# Editing an antibody against a TTHB210-like protein

The starting design is an antibody Fv that rests mainly through its heavy-chain loops on a TTHB210-like domain-containing protein from Deinococci, possibly a single domain of it. All structures and binding effects here are computed, not measured in a laboratory.

Target: MVGVLAQQAGEKAKRLGLPEGTVQLTPCVPGMGEHWAKPSDLPFGPIYGVMGEKVVFVEIMVSQTDFAAGKSWTEVLRPLKGYAIDHVDMEFLPKGHEGYEVPHYDIHAYFVSHTDHTKYCP

Starting design: VH: QITLKESGPTLVKPTQTLTLTCTVSGFSVEDYPMNWIRQPPGKALEWLGVIYPADQKFYNAAFMSRLTITKDNSKNQVVLTMNNMDPVDTATYYCARNRAEYVSITIAYWGQGTLVTVSS VL: DIQMTQSPSSLSASVGDRVTITCKASQDISSSLAWYQQKPGKAPKLLIYDASTRQTGVPDRFSGSGYGTDFTFTISSLQPEDIATYFCQQYKDYPYTFGQGTKLEIK

The predicted pose of the binder on its target:
């Protein structure tokens, strides 16, 4: 069991309260912020949204197939310590998006208002 | 158009330090994960490591003691430094970017590769 | 490290044939598997990711399947331009690792 022990960006991830191994995967994405995740958790998640020094959401991605099959997901979208869910967006992408190109739902539990996050990364 | 180009080709003597520079266009290295991978002649590809936008670095443990990946955002470059080169390190070296325009971590955009030869 | 064992190591087939290549992971990688095509003197080209999702611009004759430890790559009707080495790569855990490759030749 080897591979990697060096998590050199750990200071920002620790300041943000993100799980160990969480890395920044994307630049700021319009309306959402940067996406941070532990690569081994993808594509399901959790995926964390980041703006500056704040975590602004937690997200999971669930396929239409799993949803239609009656799968249950429990204890998902738990906010990080010190954050509270403001609202949840449940968005269906019928062709998916880059990184998960099957029909699925993006389920974002935002810690900031809808008005604020829709202005991110204009 | 996304392009990546490794410096070289390079001839290095045993024990010397290899430095390779990957210059990219079509995107910023500060925004996307960047990988280094090598392919020894006739052998499988070997992943060396990755540097993420928040400067977080992960190295293959087999090379970890002599490998450093850094980037220069102002020059749009990623740099591989590998100390104490040995003839077994002779390979084609590639820099590569993930598909991670969203949350994908699959390696999709590769440079043309550069031959590094280690011999006396 | 997660070892990727690919078979066969080489394969010769005629134009129009169905070609199948397999990869086996030494531990569960769920669907975190990619397939690459590498033509002589060229960098690898991503064909399939997430075990079964075709990369944009990749022809329909290329497909992948599998979950967990056993994965299959298929060319449904081999074309002359498909001469290449094909290999899998896992990205479940570091270090990311590659199969040894399958050299595909046309009869």

Numbering is sequential along each chain, not by an antibody scheme. CDR-H2 lies against target V23, Q24, L25 and W36, while CDR-H3 reaches target H35, P39, L42 and the acidic loop holding E98 and E101. The light chain touches target V4, S40 and E101. This design is the initial running best.

## 1. Heavy D31K, F58M and A100G

What happens when all three heavy CDRs change?

Prediction: The mutant is a far poorer predicted binder. Heavy D31 originally touches target P27, heavy F58 meets target V23, and heavy A100 has no steady partner. The mutant cannot be placed reliably, and no single edit can be blamed.

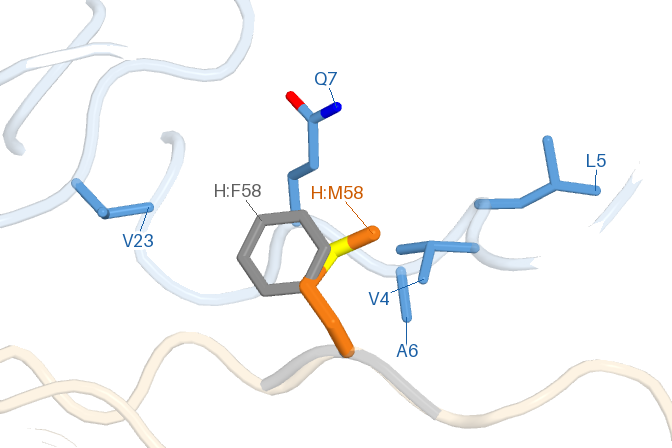
Heavy F58M is overlaid on the earlier pose, with the old side chain gray, the new one orange, and target residues including V4 and V23 blue. These views use one predicted model apiece and draw its polar contacts as dashes; the text goes by what most predictions agree on, which may be fewer bonds.

## 2. Heavy I105F

How does an aromatic ring fare here?

Prediction: The edit is expected to hurt badly. Heavy I105 rests against target P39, whereas the mutant has no dependable placement. The ring may be too bulky and rigid for this spot.

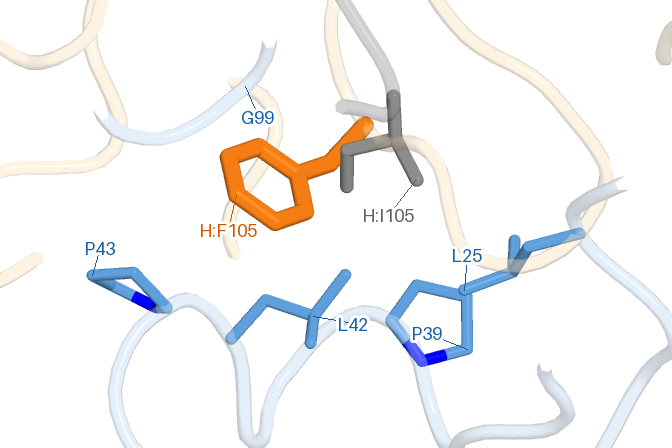
Heavy I105F is overlaid on the earlier pose beside target P39 and L42.

## 3. Heavy Q56M, R99L and E101R

What follows from exchanging these polar residues?

Prediction: The predicted effect is strongly negative. Heavy Q56 starts against target A9 and V23, and the mutant's position is uncertain. Heavy E101R removes a like charge near target E98, but heavy R99L removes the salt-bridge partner of target E98 and E101, plausibly a greater cost.

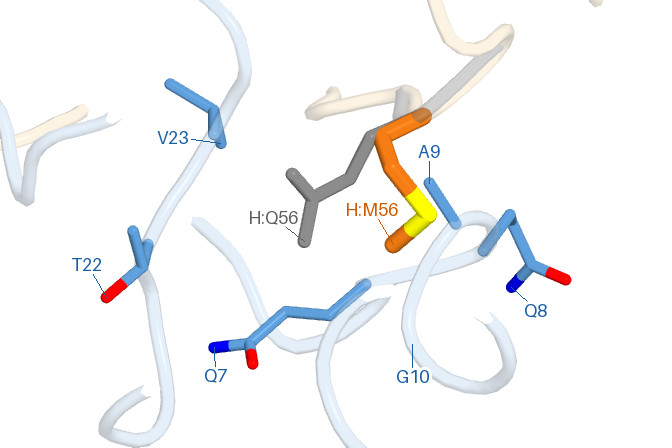
Heavy Q56M is overlaid on the earlier pose near target A9, T22 and V23.

## 4. Heavy P53L

What does replacing this CDR-H2 proline do?

Prediction: The edit is expected to enhance affinity greatly, and the mutant becomes the running best. Proline touches only target Q24; leucine lies along Q24, L25, T26 and P27 and forms a backbone-to-backbone hydrogen bond with Q24. Its longer reach and its backbone NH, which proline lacks, may both contribute.

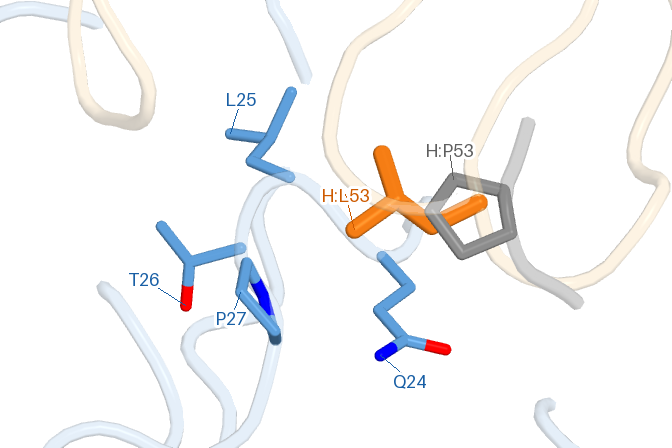
Heavy P53L is shown with target Q24 through P27.

## 5. Heavy L53Y, Y102G and V103K

How do tyrosine, glycine and lysine work together?

Prediction: They are predicted to be very harmful. In the running best, heavy L53 follows target Q24 through P27, heavy Y102 meets target H35 and H97, and heavy V103 meets target L42. No clear binding mode emerges for the mutant. Crowding at heavy 53 or a charge beside a hydrophobic patch could be responsible.

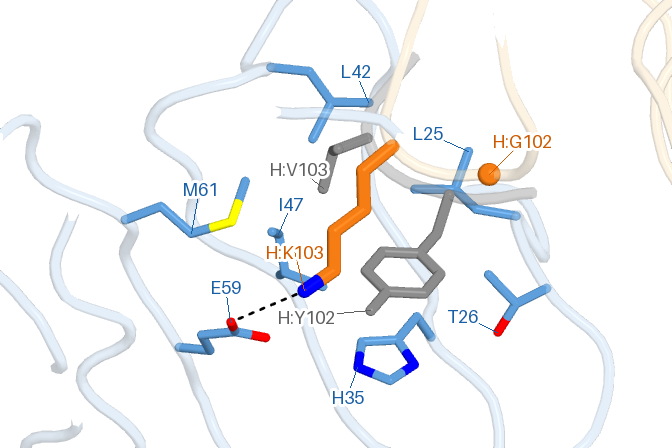
Heavy V103K and Y102G appear with target L25, H35 and L42.

## 6. Heavy E101N, V103I and I105R

What comes of this reworking of CDR-H3?

Prediction: The mutant is a poorer predicted binder. Heavy N101 sheds the like charge near target E98 but only grazes target L25 through P27. Heavy 103 moves from target L42 to P43, M61, G99 and Y100, and heavy R105 bonds to the target P39 backbone. Lost hydrogen bonds, including heavy L53 to target Q24 and light K92 to target S40, may outweigh these gains.

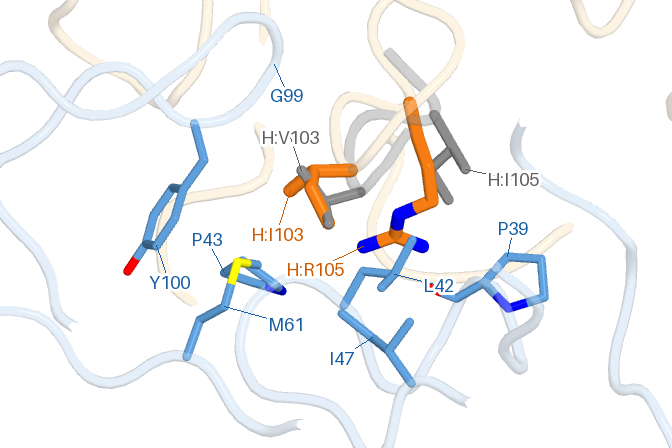
Heavy V103I and I105R appear with target P39, P43 and M61.

## 7. Heavy Q56N

What does shortening this amide do?

Prediction: It is expected to reduce affinity sharply. In the running best, heavy Q56 hydrogen-bonds to the backbone of target T22 and Q24. Asparagine, probably too short, keeps only the contact with target V23. Heavy L53 also loses its bond to target Q24.

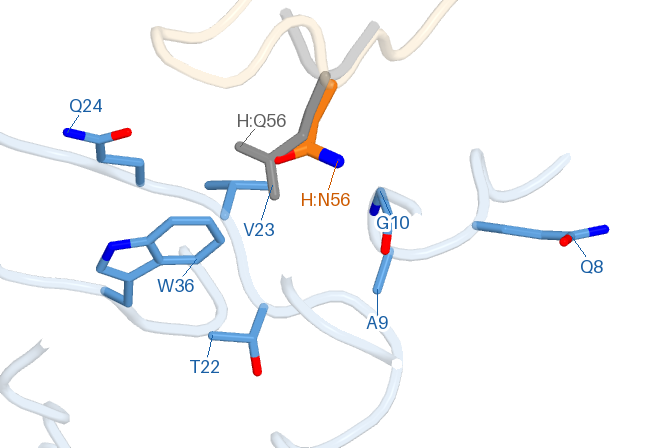
Heavy Q56N is shown with target T22, V23 and Q24.

## 8. Heavy E101N and V103I, light Q55F

How does this CDR-H3 pair fare alongside a light-chain edit?

Prediction: The predicted effect is negative. Heavy N101 and I103 sit as in mutant 6, and light 55 has no lasting target contact before or after. The bonds to target Q24 and S40 vanish again, suggesting that the shared pair unsettles this interface.

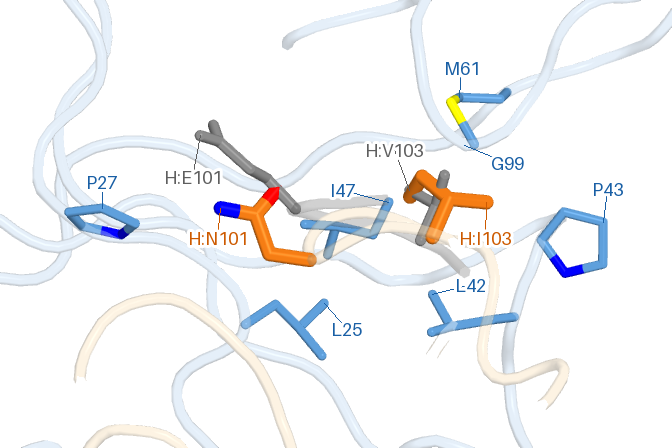
Heavy V103I and E101N appear with target L25, P27, P43 and M61.

## 9. Heavy A100P

What does a proline in CDR-H3 change?

Prediction: The edit is predicted to be harmless but offers no clear gain, so it is not kept. Either residue rests against target E98. New contacts with target V2 and A6 arise elsewhere, without evident benefit.

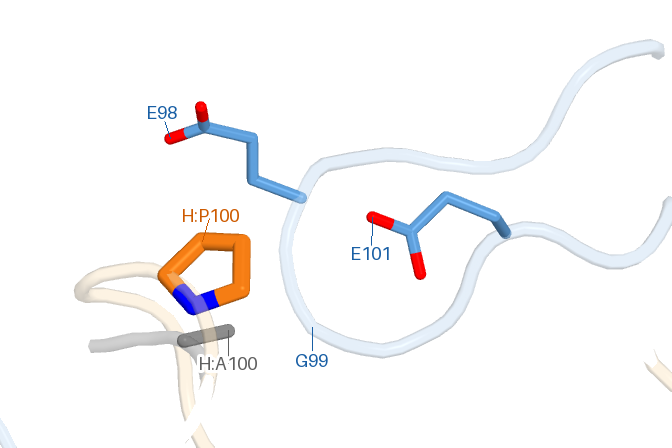
Heavy A100P is shown with target E98, G99 and E101.

## 10. Heavy I105T

How does a smaller, polar side chain compare?

Prediction: It is expected to hurt. Threonine still touches target P39, but heavy L53 loses its bond to target Q24. Less hydrocarbon against the proline ring may let the antibody shift.

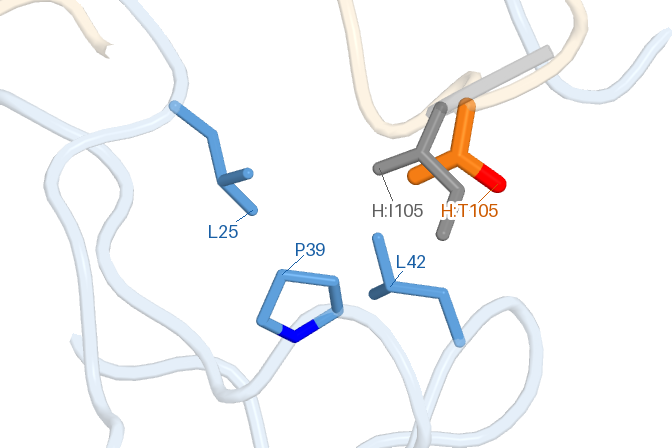
Heavy I105T is shown with target L25, P39 and L42.

## 11. Heavy E101N, Y102G and I105R

What happens when these previously tried edits meet?

Prediction: The mutant is a better predicted binder and becomes the running best. Heavy 101 loses its like charge, touches target T26 and E98, and bonds to E98 through its backbone. Heavy 102 trades ring contacts with target H35 and H97 for a backbone-to-backbone bond with target L25. Heavy R105 adds a bond to the target P39 backbone.

Hydrogen bonds from heavy L53 to target Q24, heavy Q56 to target T22 and light K92 to target S40 are lost. Glycine may let the loop settle in a way that compensates, but its contribution is not isolated.

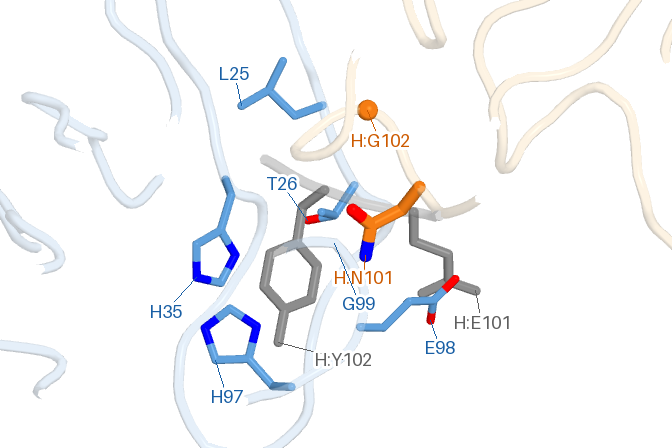
Heavy Y102G and E101N appear with target L25, T26, H35 and E98.

## 12. Heavy A54Y

What follows from enlarging this alanine?

Prediction: The edit is predicted to be very harmful. Alanine sits against target Q24 and W36; tyrosine keeps W36 but exchanges Q24 for K12. Hydrogen bonds gained elsewhere do not compensate, so the close fit of a small residue probably matters.

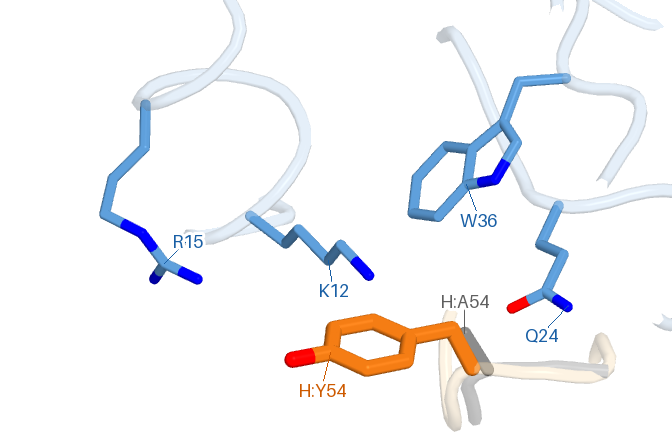
Heavy A54Y is shown with target K12, Q24 and W36.

## 13. Heavy L53Y, N101E and R105I

What if a CDR-H2 tyrosine accompanies two reversions?

Prediction: Affinity is expected to fall steeply. The replaced residues contact target Q24 through P27, E98 and P39, and the mutant has no trustworthy placement. It shares heavy Y53 with mutant 5, which makes that ring a suspect, though the reversions could also be responsible.

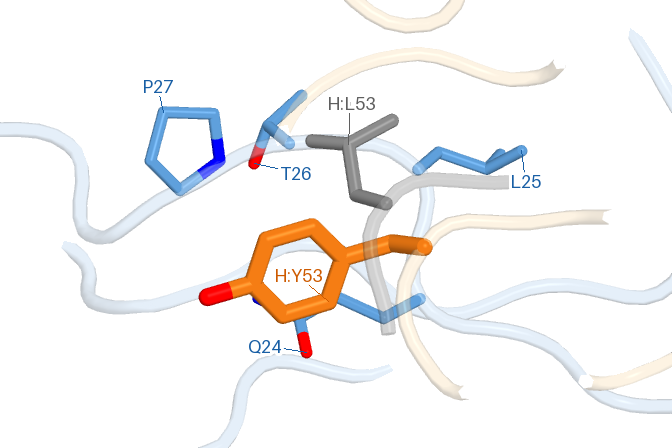
Heavy L53Y is shown with target Q24 through P27.

## 14. Heavy N101R

What does a positive charge near target E98 do?

Prediction: The predicted effect is negative. Arginine forms a salt bridge with target E98, but the contact with target T26 disappears, as does the bond from heavy G102 to target L25. The loop's fit seems to matter more than the added charge pair.

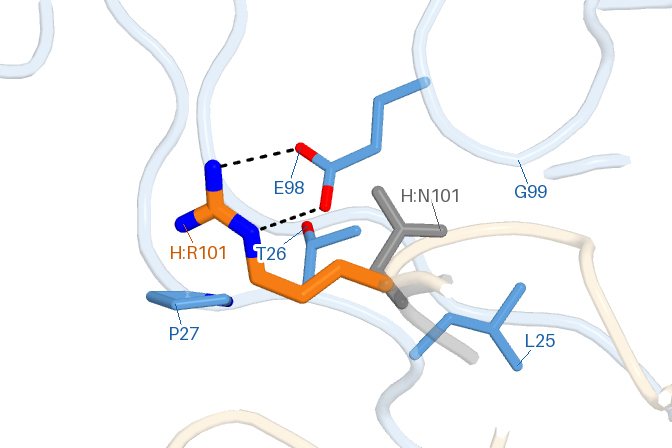
Heavy N101R is shown with target L25, T26 and E98.

## 15. Heavy Y52M

How does a flexible chain compare with this ring?

Prediction: The mutant is a much poorer predicted binder. Tyrosine spans target V23, L25 and P39, while methionine reaches only V23, suggesting that this hydrophobic surface needs a broad partner. Light D50 also ends up near the like-charged target E101.

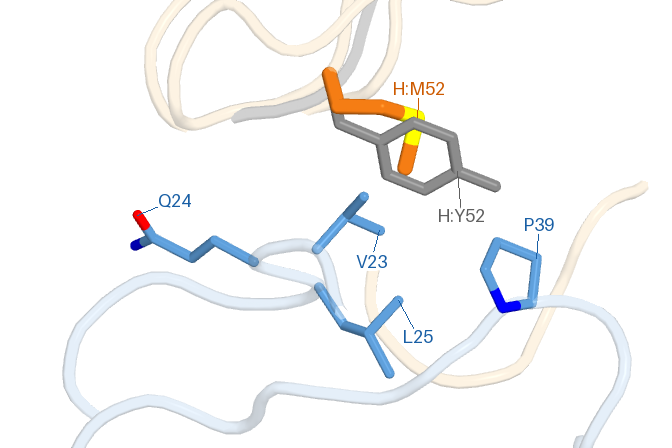
Heavy Y52M is shown with target V23, L25 and P39.

## 16. Heavy V103I

What does this edit do on its own?

Prediction: It is predicted to be helpful, and the mutant becomes the running best. Isoleucine keeps valine's contacts with target L25 and G99 and adds T26. In mutants 6 and 8, which retain heavy Y102, it faces a largely different patch, so its value probably depends on the surrounding loop.

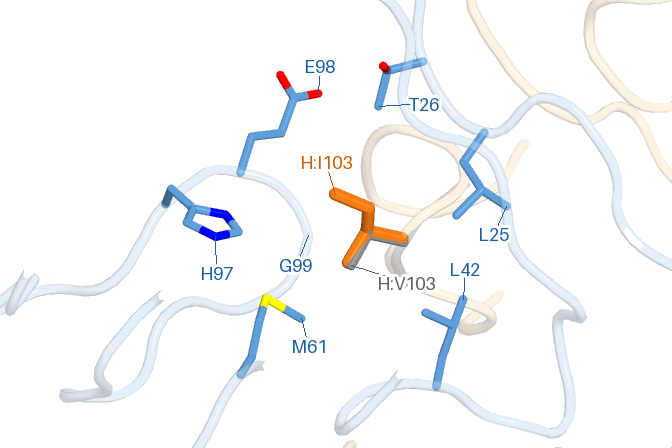
Heavy V103I is shown with target L25, T26 and G99.

## What this target wants

The best predicted binder overall is mutant 16, carrying heavy P53L, E101N, Y102G, V103I and I105R. It is expected to bind far better than the start, and its interface is modelled with confidence.

Final design: VH: QITLKESGPTLVKPTQTLTLTCTVSGFSVEDYPMNWIRQPPGKALEWLGVIYLADQKFYNAAFMSRLTITKDNSKNQVVLTMNNMDPVDTATYYCARNRANGISRTIAYWGQGTLVTVSS VL: DIQMTQSPSSLSASVGDRVTITCKASQDISSSLAWYQQKPGKAPKLLIYDASTRQTGVPDRFSGSGYGTDFTFTISSLQPEDIATYFCQQYKDYPYTFGQGTKLEIK

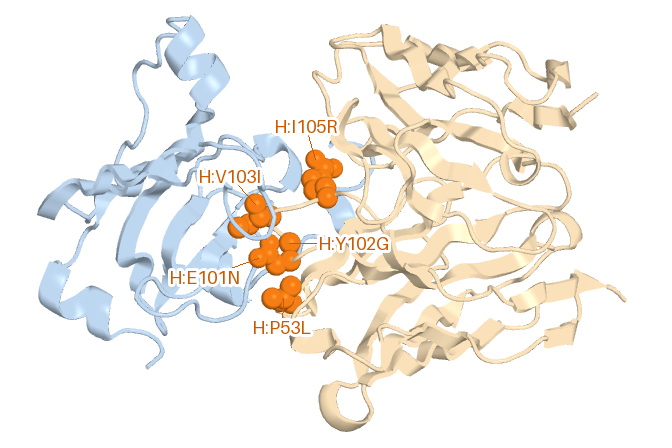
The final complex shows the target in pale blue, the binder in pale orange, and side chains that differ from the start as orange spheres.

The predictions favor close coverage of target V23 through P27 and of P39. In CDR-H2, that means an aromatic ring at heavy 52, leucine at 53, a small residue at 54 and glutamine's length at 56.

In CDR-H3, they favor heavy N101, G102 and R105 as a set, hydrogen-bonding to target E98, L25 and P39, with hydrophobic heavy I103 against target L25 and T26. Heavy R99 keeps a salt bridge to target E101, although its role is never tested alone.

They disfavor a bulky ring at heavy 54, phenylalanine or threonine at 105, methionine at 52, a shorter amide at 56, and an arginine at 101 that gains a salt bridge while the loop loses a backbone bond.